Q: The target is mycothiol acetyltransferase, from bacteria: MTTSNEWRIEQPARSTPELVLAINQLLPQLSDRASPVTLERLEEMITAPSSHLFVAQDSDDRIGGMLTLAVFPILTGQRAWIEDVVVDAELRGAGLGRLLTQRAILLARELGVTTVDLTSRSGRVAAHRLYESVGFVVRDTSVYRFVVEAS

The starting minibinder is: MRRRYTPEEARELFRSLSDEEKDAHVRAYEASSDEWIRELRRLGLGSGFIWAFYKKMRAWAAR

Predicted structure:
């Protein structure tokens, strides 16, 4: 019996308690400051036209990784960004990050997007190798951040 | 070395709990699923174990 060796990439259509559980196991691995997601906020994200959530699921429906593709119009075309890529530490080395990334690029192509961007911290050598192997190139540019405070 | 619990061990552990203990897990999860996850991880349980344990808990809650 195969317990969890076949992975498929799915785009969930709705928030479920199972999806919430899986995401809340993954988010702390992405960022030490990540807040847990609720059923309702996940539904808002999944149904938003600009957000495309992908998960890697095995034959037991366990979710081992996730990726978000943000796609939005600007005057010069459609822009796409990959955000919140994480693969469960217990499952690293099985190629899930590549599967997720490739699936996101496929959707971007289907939507007519010309470029897909992402950022990755300089210390993430394995992630950088993955992105380069898929076809990403480092841009000669800077990312600036302005913090918008709530009152 | 860290212990690694299998999904089957998660199912076995859940089955060994008393009804009261099982109900306590359901209540804790419903109060805050993220706190429930964090508590299990503090005990050294991995995400695969927690997934299997969760599935048993939800089946119990639905009975």
């Amino acid at each position: 019996m195969t317990t969890s060796n076949e992975w498929r990439i799915e785009q969930p259509a709705r928030s479920t308690p199972e999806l919430v559980l899986a995401i809340n196991q993954l988010l702390p691995q992405l960022s030490d400051r990540a807040s847990p997601v609720t059923l309702e906020r996940l539904e808002e994200m999944i149904t938003a036209p600009s957000s495309h959530l992908f998960v890697a699921q095995d034959s037991d429906d366990r979710i081992g990784g996730m990726l978000t593709l943000a796609v939005f119009p600007i005057l010069t075309g459609q822009r796409a960004w990959i955000e919140d890529v994480v693969v469960d530490a217990e499952l690293r080395g099985a190629g899930l990050g590549r599967l997720l990334t490739q699936r996101a690029i496929l959707l971007a192509r289907e939507l007519g997007v010309t470029t897909v961007d992402l950022t990755s911290r300089s210390g993430r050598v394995a992630a950088h190798r993955l992105y380069e192997s898929v076809g990403f190139v480092v841009r000669d540019t800077s990312v600036y951040r302005f913090v918008v405070e709530a009152s | 070395m860290r212990r690694r619990y299998t999904p089957e061990e998660a199912r076995e552990l859940f089955r060994s709990l008393s009804d009261e203990e099982k109900d306590a897990h359901v209540r804790a999860y419903e109060a805050s699923s993220d706190e429930w996850i964090r508590e299990l991880r503090r005990l050294g349980l991995g995400s695969g174990f927690i997934w299997a344990f969760y599935k048993k808990m939800r089946a119990w809650a639905a009975r």

A: All structures and binding outcomes here are computed predictions, untested by experiment.

Q: What is the expected effect of the binder substitution S47D?

A: It is expected to diminish binding. Ser47, in binder helix 4, hydrogen-bonds to the target's Arg62, Asp88 and Glu90, and through its backbone to Gln25 and Glu90. With aspartate there is no reliable bound arrangement, plausibly because the nearby acids repel it.

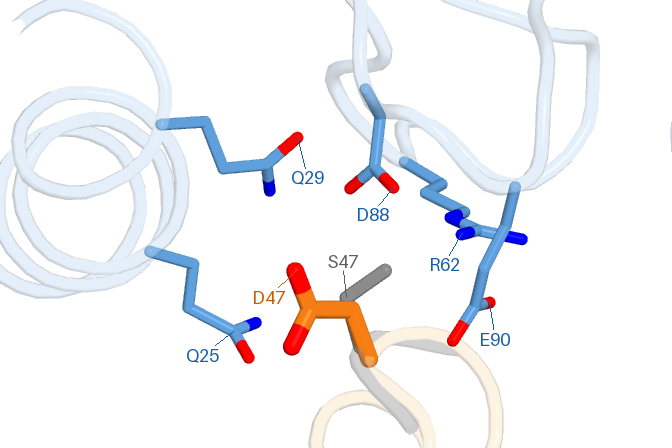
S47D laid onto the earlier pose, with the old side chain gray, the new one orange and target residues, including Arg62, Asp88 and Glu90, blue. Each close-up shows one of several predicted models, with close polar atoms joined by dashes; the text counts only contacts that most of the models share.

Q: Would W36Y/F49A bind less well than the starting design?

A: No, it is predicted to bind better, and becomes the incumbent on which further substitutions are made. Binder Trp36, in helix 3, only grazes target Leu21; Tyr36 makes no lasting contact, nor does either residue at position 49. Binder Arg41 gains a hydrogen bond to target Gln25, while packing is lost at target Pro17, Gln25 and Pro36. These shifts do not clearly explain the gain or single out either substitution.

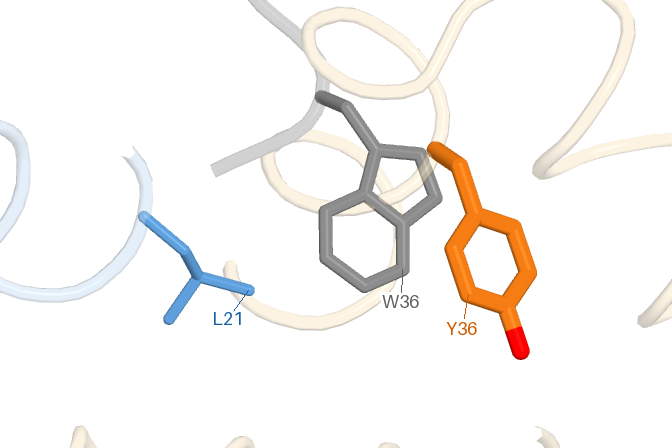
W36Y beside target Leu21.

Q: True or false: W51R changes binding very little.

A: False; predicted binding deteriorates sharply. Binder Trp51, in helix 4, lies against target Glu18, Leu21, Asp61 and Arg62 and hydrogen-bonds to the Asp60 backbone. The arginine design cannot be placed reliably, suggesting that a positive charge cannot replace the broad ring, even among acids.

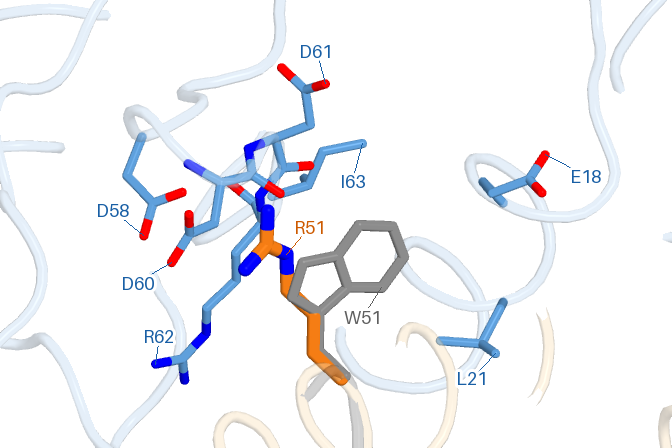
W51R on the earlier pose, with target Glu18, Leu21, Asp60, Asp61 and Arg62.

Q: Is R41Y/S47N/W51S harmful or helpful to the complex?

A: Very harmful in the prediction, with no dependable placement. It alters the binder's Arg41 link to target Gln25, its Ser47 hydrogen bonds and its Trp51 packing together, so the blame cannot be divided.

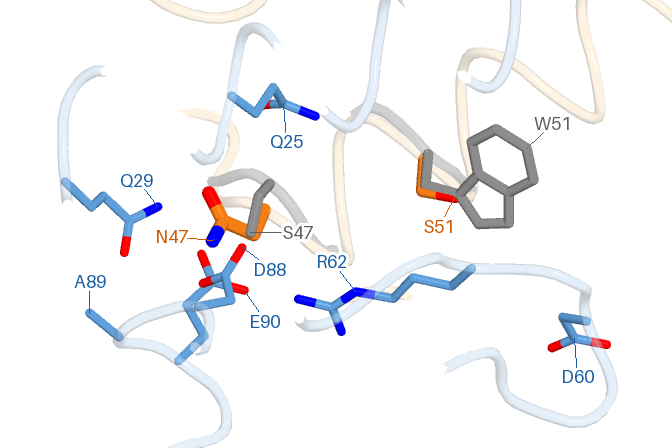
S47N and W51S on the earlier pose, near target Gln25, Asp60, Arg62 and Glu90.

Q: If we make R15A/A28R/R41E, do we lose affinity?

A: Yes, predicted affinity falls, and the binding geometry becomes uncertain. Binder Arg15 and Ala28 have no persistent target partners, whereas Arg41, in helix 3, hydrogen-bonds to target Gln25. Glutamate cannot donate such a bond, which may contribute.

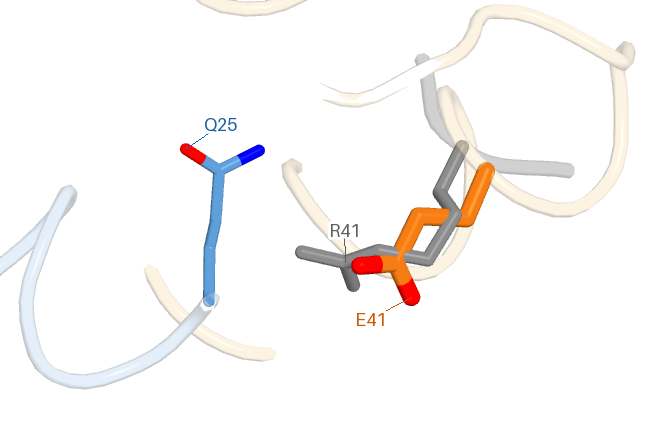
R41E beside target Gln25.

Q: What should E12A do to binding?

A: It is expected to have essentially no effect. Neither glutamate nor alanine at this helix 1 position engages the target, and the incumbent keeps Glu12.

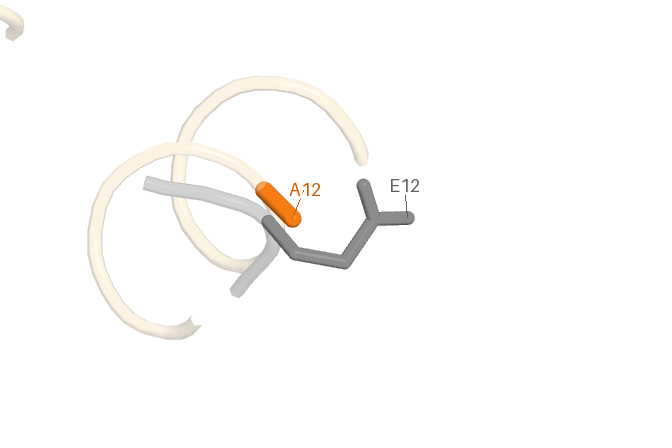
E12A, with no target residue close enough to draw.

Q: Would W51K bind less well than the incumbent?

A: Yes, far less well, by prediction, and without a settled pose. Like arginine, lysine offers a flexible, charged chain where tryptophan's flat face rests on target Glu18, Leu21, Asp61 and Arg62. Losing that face is the likely cost.

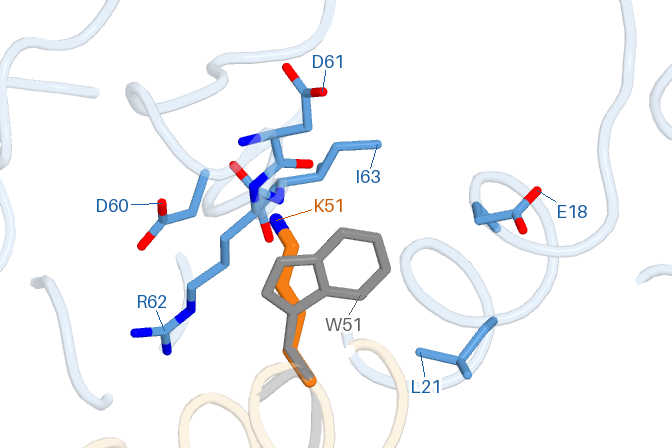
W51K on the earlier pose, among target Glu18, Leu21, Asp61 and Arg62.

Q: True or false: E8A/S47N/K55E makes little difference.

A: False; modelled binding deteriorates greatly, and no convincing complex forms. Binder Glu8 merely brushes target Met1, but Ser47 bonds to target Arg62, Asp88 and Glu90, and binder Lys55 to the target's Asp60 backbone. Asparagine may fit poorly and Glu55 may repel Asp60, though neither effect is isolated.

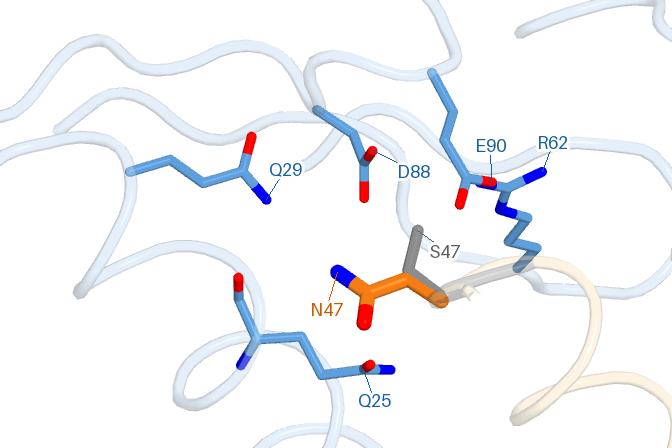
S47N on the earlier pose, facing target Arg62, Asp88 and Glu90.

Q: Does G46Y/S47D harm or help?

A: It is predicted to do great harm, leaving the pose unresolved. The binder's loop residue Gly46 lightly touches target Glu90. Aspartate at 47 is already unfavorable alone in the starting design, and tyrosine might add crowding or strain the loop.

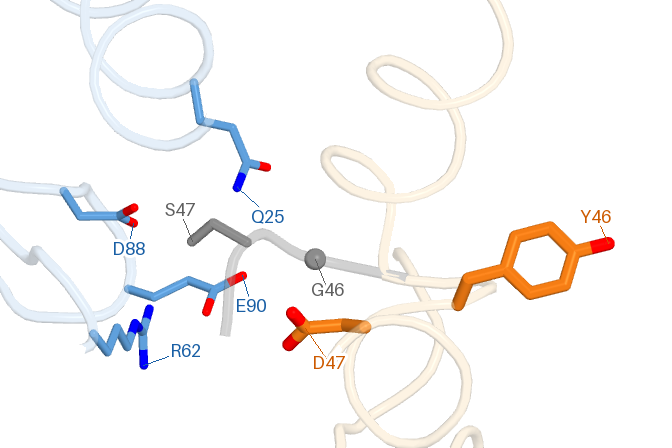
G46Y/S47D on the earlier pose, with target Gln25, Arg62, Asp88 and Glu90.

Q: Does K56P cost affinity?

A: No, computed affinity rises, and this design becomes the incumbent. Neither lysine nor proline at this helix 4 position holds a target contact. Proline usually disrupts helices, and the contacts leave the gain unexplained.

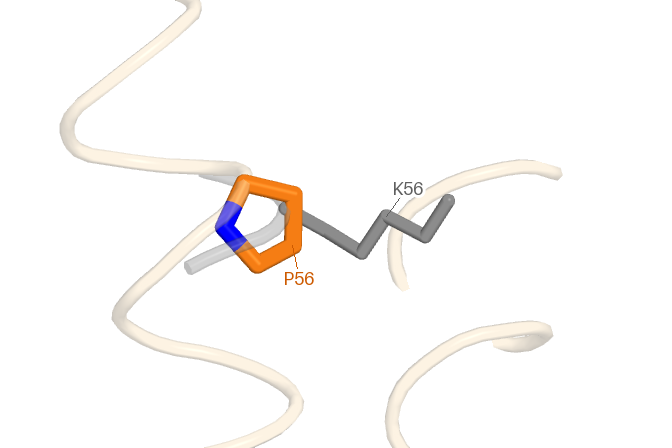
K56P, with no target residue near enough to show.

Q: What is the expected effect of D34G/Y36W/Y54F?

A: It is expected to enhance binding greatly, and all three substitutions carry forward. Binder Tyr54, in helix 4, hydrogen-bonds to target Glu18 and packs against Glu18 and Leu21; phenylalanine drops the bond, keeps the packing and reaches target Pro17. In helix 3, the restored Trp36 rests on Leu21, and Gly34 skims target Pro36. Binder Tyr29 also gains packing on Leu21 and hydrogen bonds to the Pro17 and Leu21 backbones. Better coverage of this nonpolar patch may explain the joint gain.

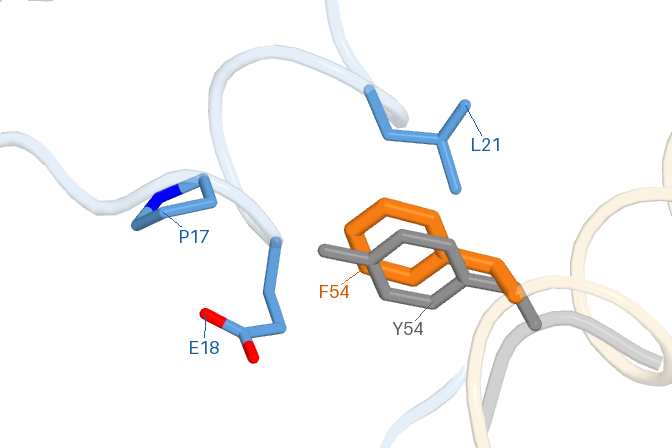
Y54F with target Pro17, Glu18 and Leu21.

Q: Would K55L bind less well than this incumbent?

A: Yes, it is predicted to bind much less well. Binder Lys55, in helix 4, now forms a salt bridge with target Asp60. Leucine cannot pair with that charge, which probably explains why the design finds no clear docking position.

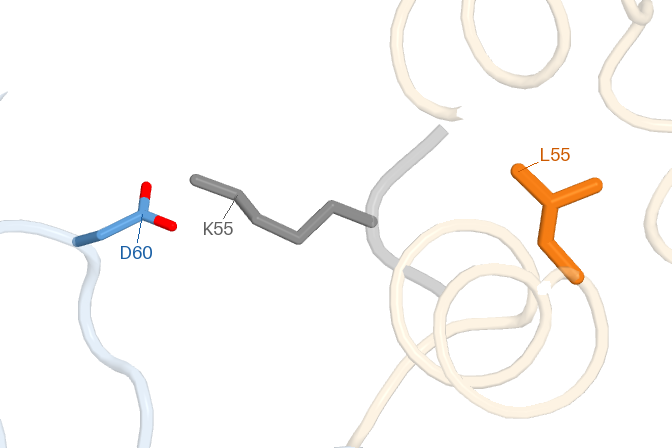
K55L on the earlier pose, beside target Asp60.

Q: True or false: W51Y leaves binding nearly unchanged.

A: False; predicted binding deteriorates. Tyrosine still packs against target Asp61 and Arg62 and bonds to the Asp60 and Asp61 backbones, but lacks tryptophan's contact with Glu18 and Leu21. Binder Ile50 also loses touch with Leu21. The smaller ring apparently spans only part of the site.

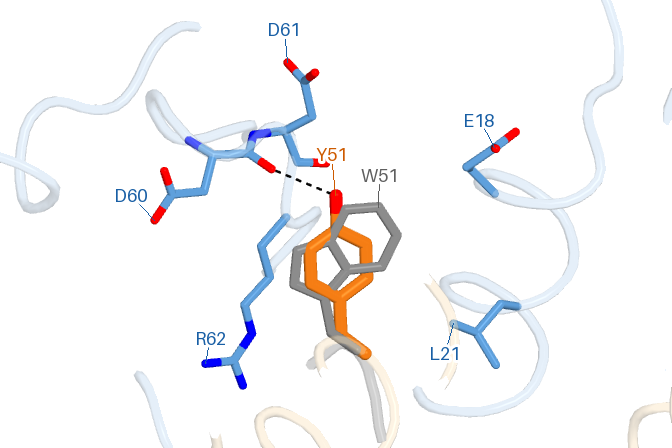
W51Y among target Glu18, Leu21, Asp60, Asp61 and Arg62.

Q: Is Y29F harmful or helpful?

A: Helpful, by prediction, and it joins the incumbent. This helix 2 residue gives up its hydrogen bonds to the target's Pro17 and Leu21 backbones, but now packs against Pro17 as well as Leu21. Those bonds may not repay the cost of taking a hydroxyl out of water.

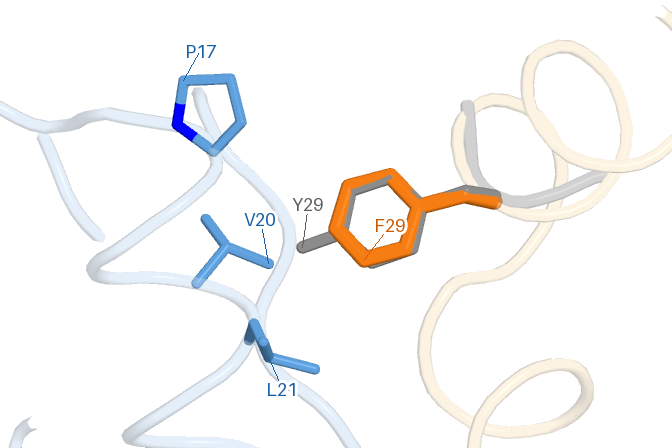
Y29F near target Pro17, Val20 and Leu21.

Q: If we make F29M, do we lose affinity?

A: Yes, modelled affinity falls steeply. Methionine does not hold the ring's contacts with target Pro17 and Leu21, and binder Trp51 and Lys55 lose their bonds to target Asp60. A rigid ring here may help seat the wider interface.

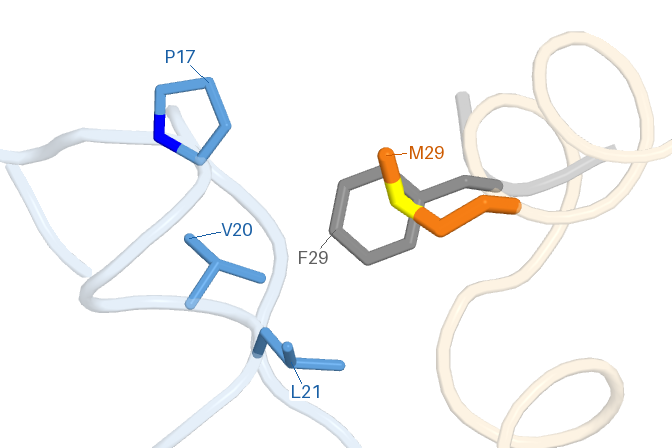
F29M near target Pro17, Val20 and Leu21.

Q: What is S47Q expected to do?

A: It is expected to diminish binding greatly. Glutamine keeps a hydrogen bond to target Arg62 and the backbone link to Glu90, packs against Gln25 and Asp88, and bonds to the Ile63 backbone. However, serine's side-chain bonds to Asp88 and Glu90 disappear, as does its backbone bond to Gln25. Target Asp60 also loses a hydrogen bond from binder Trp51 and the Lys55 salt bridge. The longer side chain probably shifts helix 4.

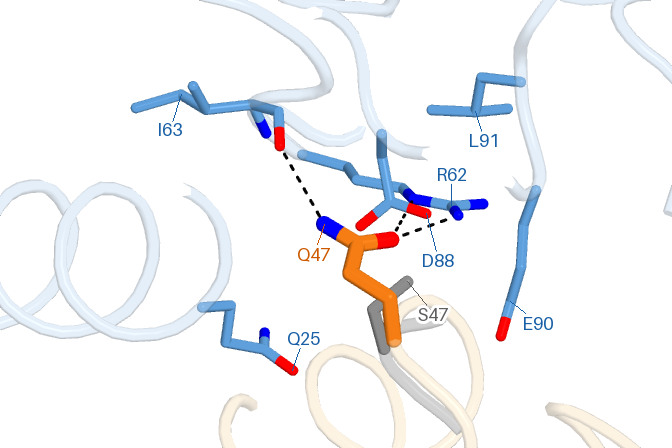
S47Q with target Gln25, Arg62, Ile63, Asp88 and Glu90.

Q: Would I50L bind less well than the incumbent?

A: Yes, weaker binding is predicted. Leucine keeps this helix 4 position's contact with target Gln25 and adds Leu21, but binder Ser47 loses its backbone hydrogen bond to Gln25. The extra packing seems not to compensate.

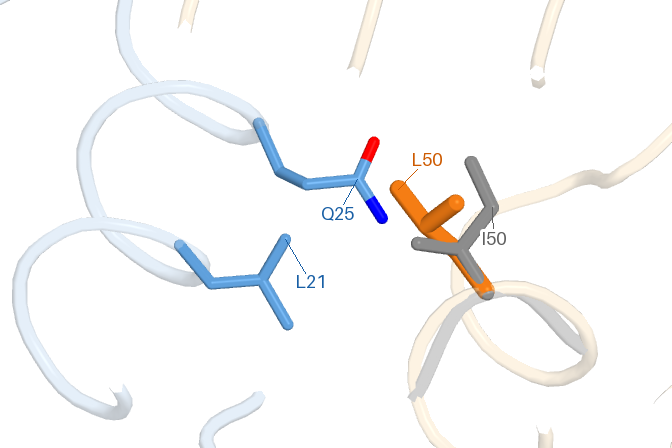
I50L beside target Leu21 and Gln25.

Q: True or false: F29Y/G34S/I50E changes binding very little.

A: False; computed binding deteriorates severely, with no trustworthy pose. The design restores the less favored hydroxyl near target Pro17 and Leu21, adds a side chain near target Pro36, and puts a charge where binder Ile50 meets target Gln25. Any of these could contribute.

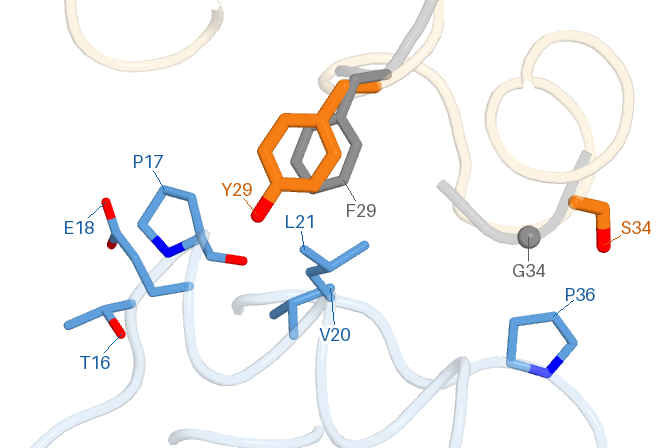
F29Y and G34S on the earlier pose, with target Pro17, Leu21 and Pro36.

Q: Is I37L harmful or helpful?

A: Very harmful, according to the prediction. At this helix 3 position, isoleucine and leucine both lie against target Leu21, Asn24 and Gln25, so the contacts do not explain the difference. Isoleucine's branching may simply fit better.

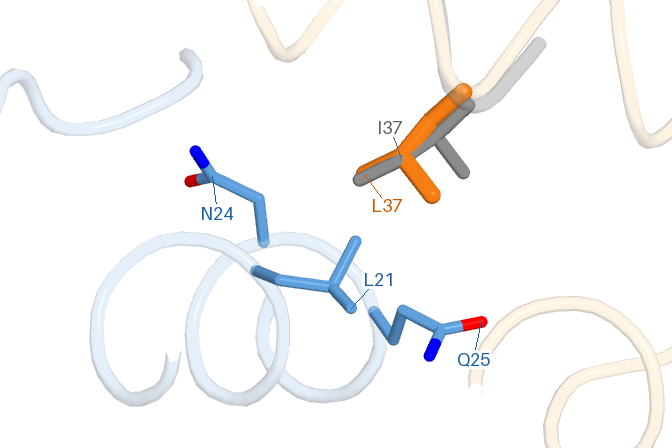
I37L with target Leu21, Asn24 and Gln25.

Q: Which design is best overall?

A: The one carrying Y29F/D34G/F49A/Y54F/K56P, with tryptophan back at position 36. It is predicted to bind far better than the start, with a confidently modelled interface.

Its sequence is: MRRRYTPEEARELFRSLSDEEKDAHVRAFEASSGEWIRELRRLGLGSGAIWAFFKPMRAWAAR

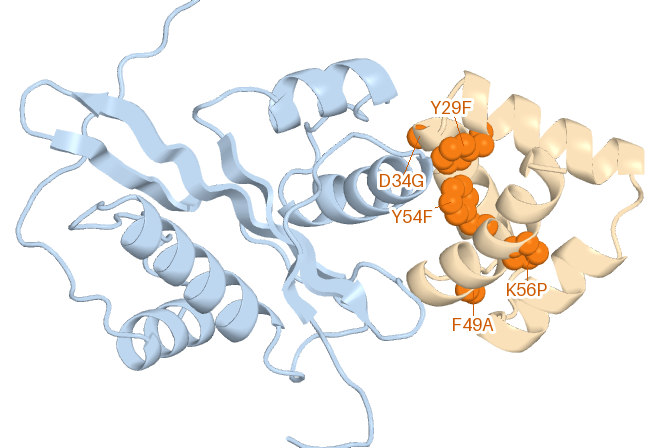
The final complex, with the target pale blue, the binder pale orange and side chains that differ from the start as orange spheres.

Q: What does this target want from a binder?

A: The predictions favor nonpolar rings over target Pro17 and Leu21, supplied by binder Phe29, Trp36 and Phe54, although only Phe29 is supported by single substitutions. Beside them, they favor isoleucine at binder positions 37 and 50, against target Gln25.

Along the target's loops, they favor a small serine at binder position 47, bonding to Arg62, Asp88 and Glu90; a broad tryptophan at 51, reaching from Glu18 and Leu21 to Asp60, Asp61 and Arg62; and a positive lysine at 55, paired with Asp60.

In the binder, they disfavor acidic or longer side chains at 47, a smaller ring or a basic chain at 51, tyrosine or methionine at 29, and loss of the charge at 55. Even leucine for isoleucine at 37 or 50 lowers predicted binding, so shape appears to matter alongside hydrophobicity.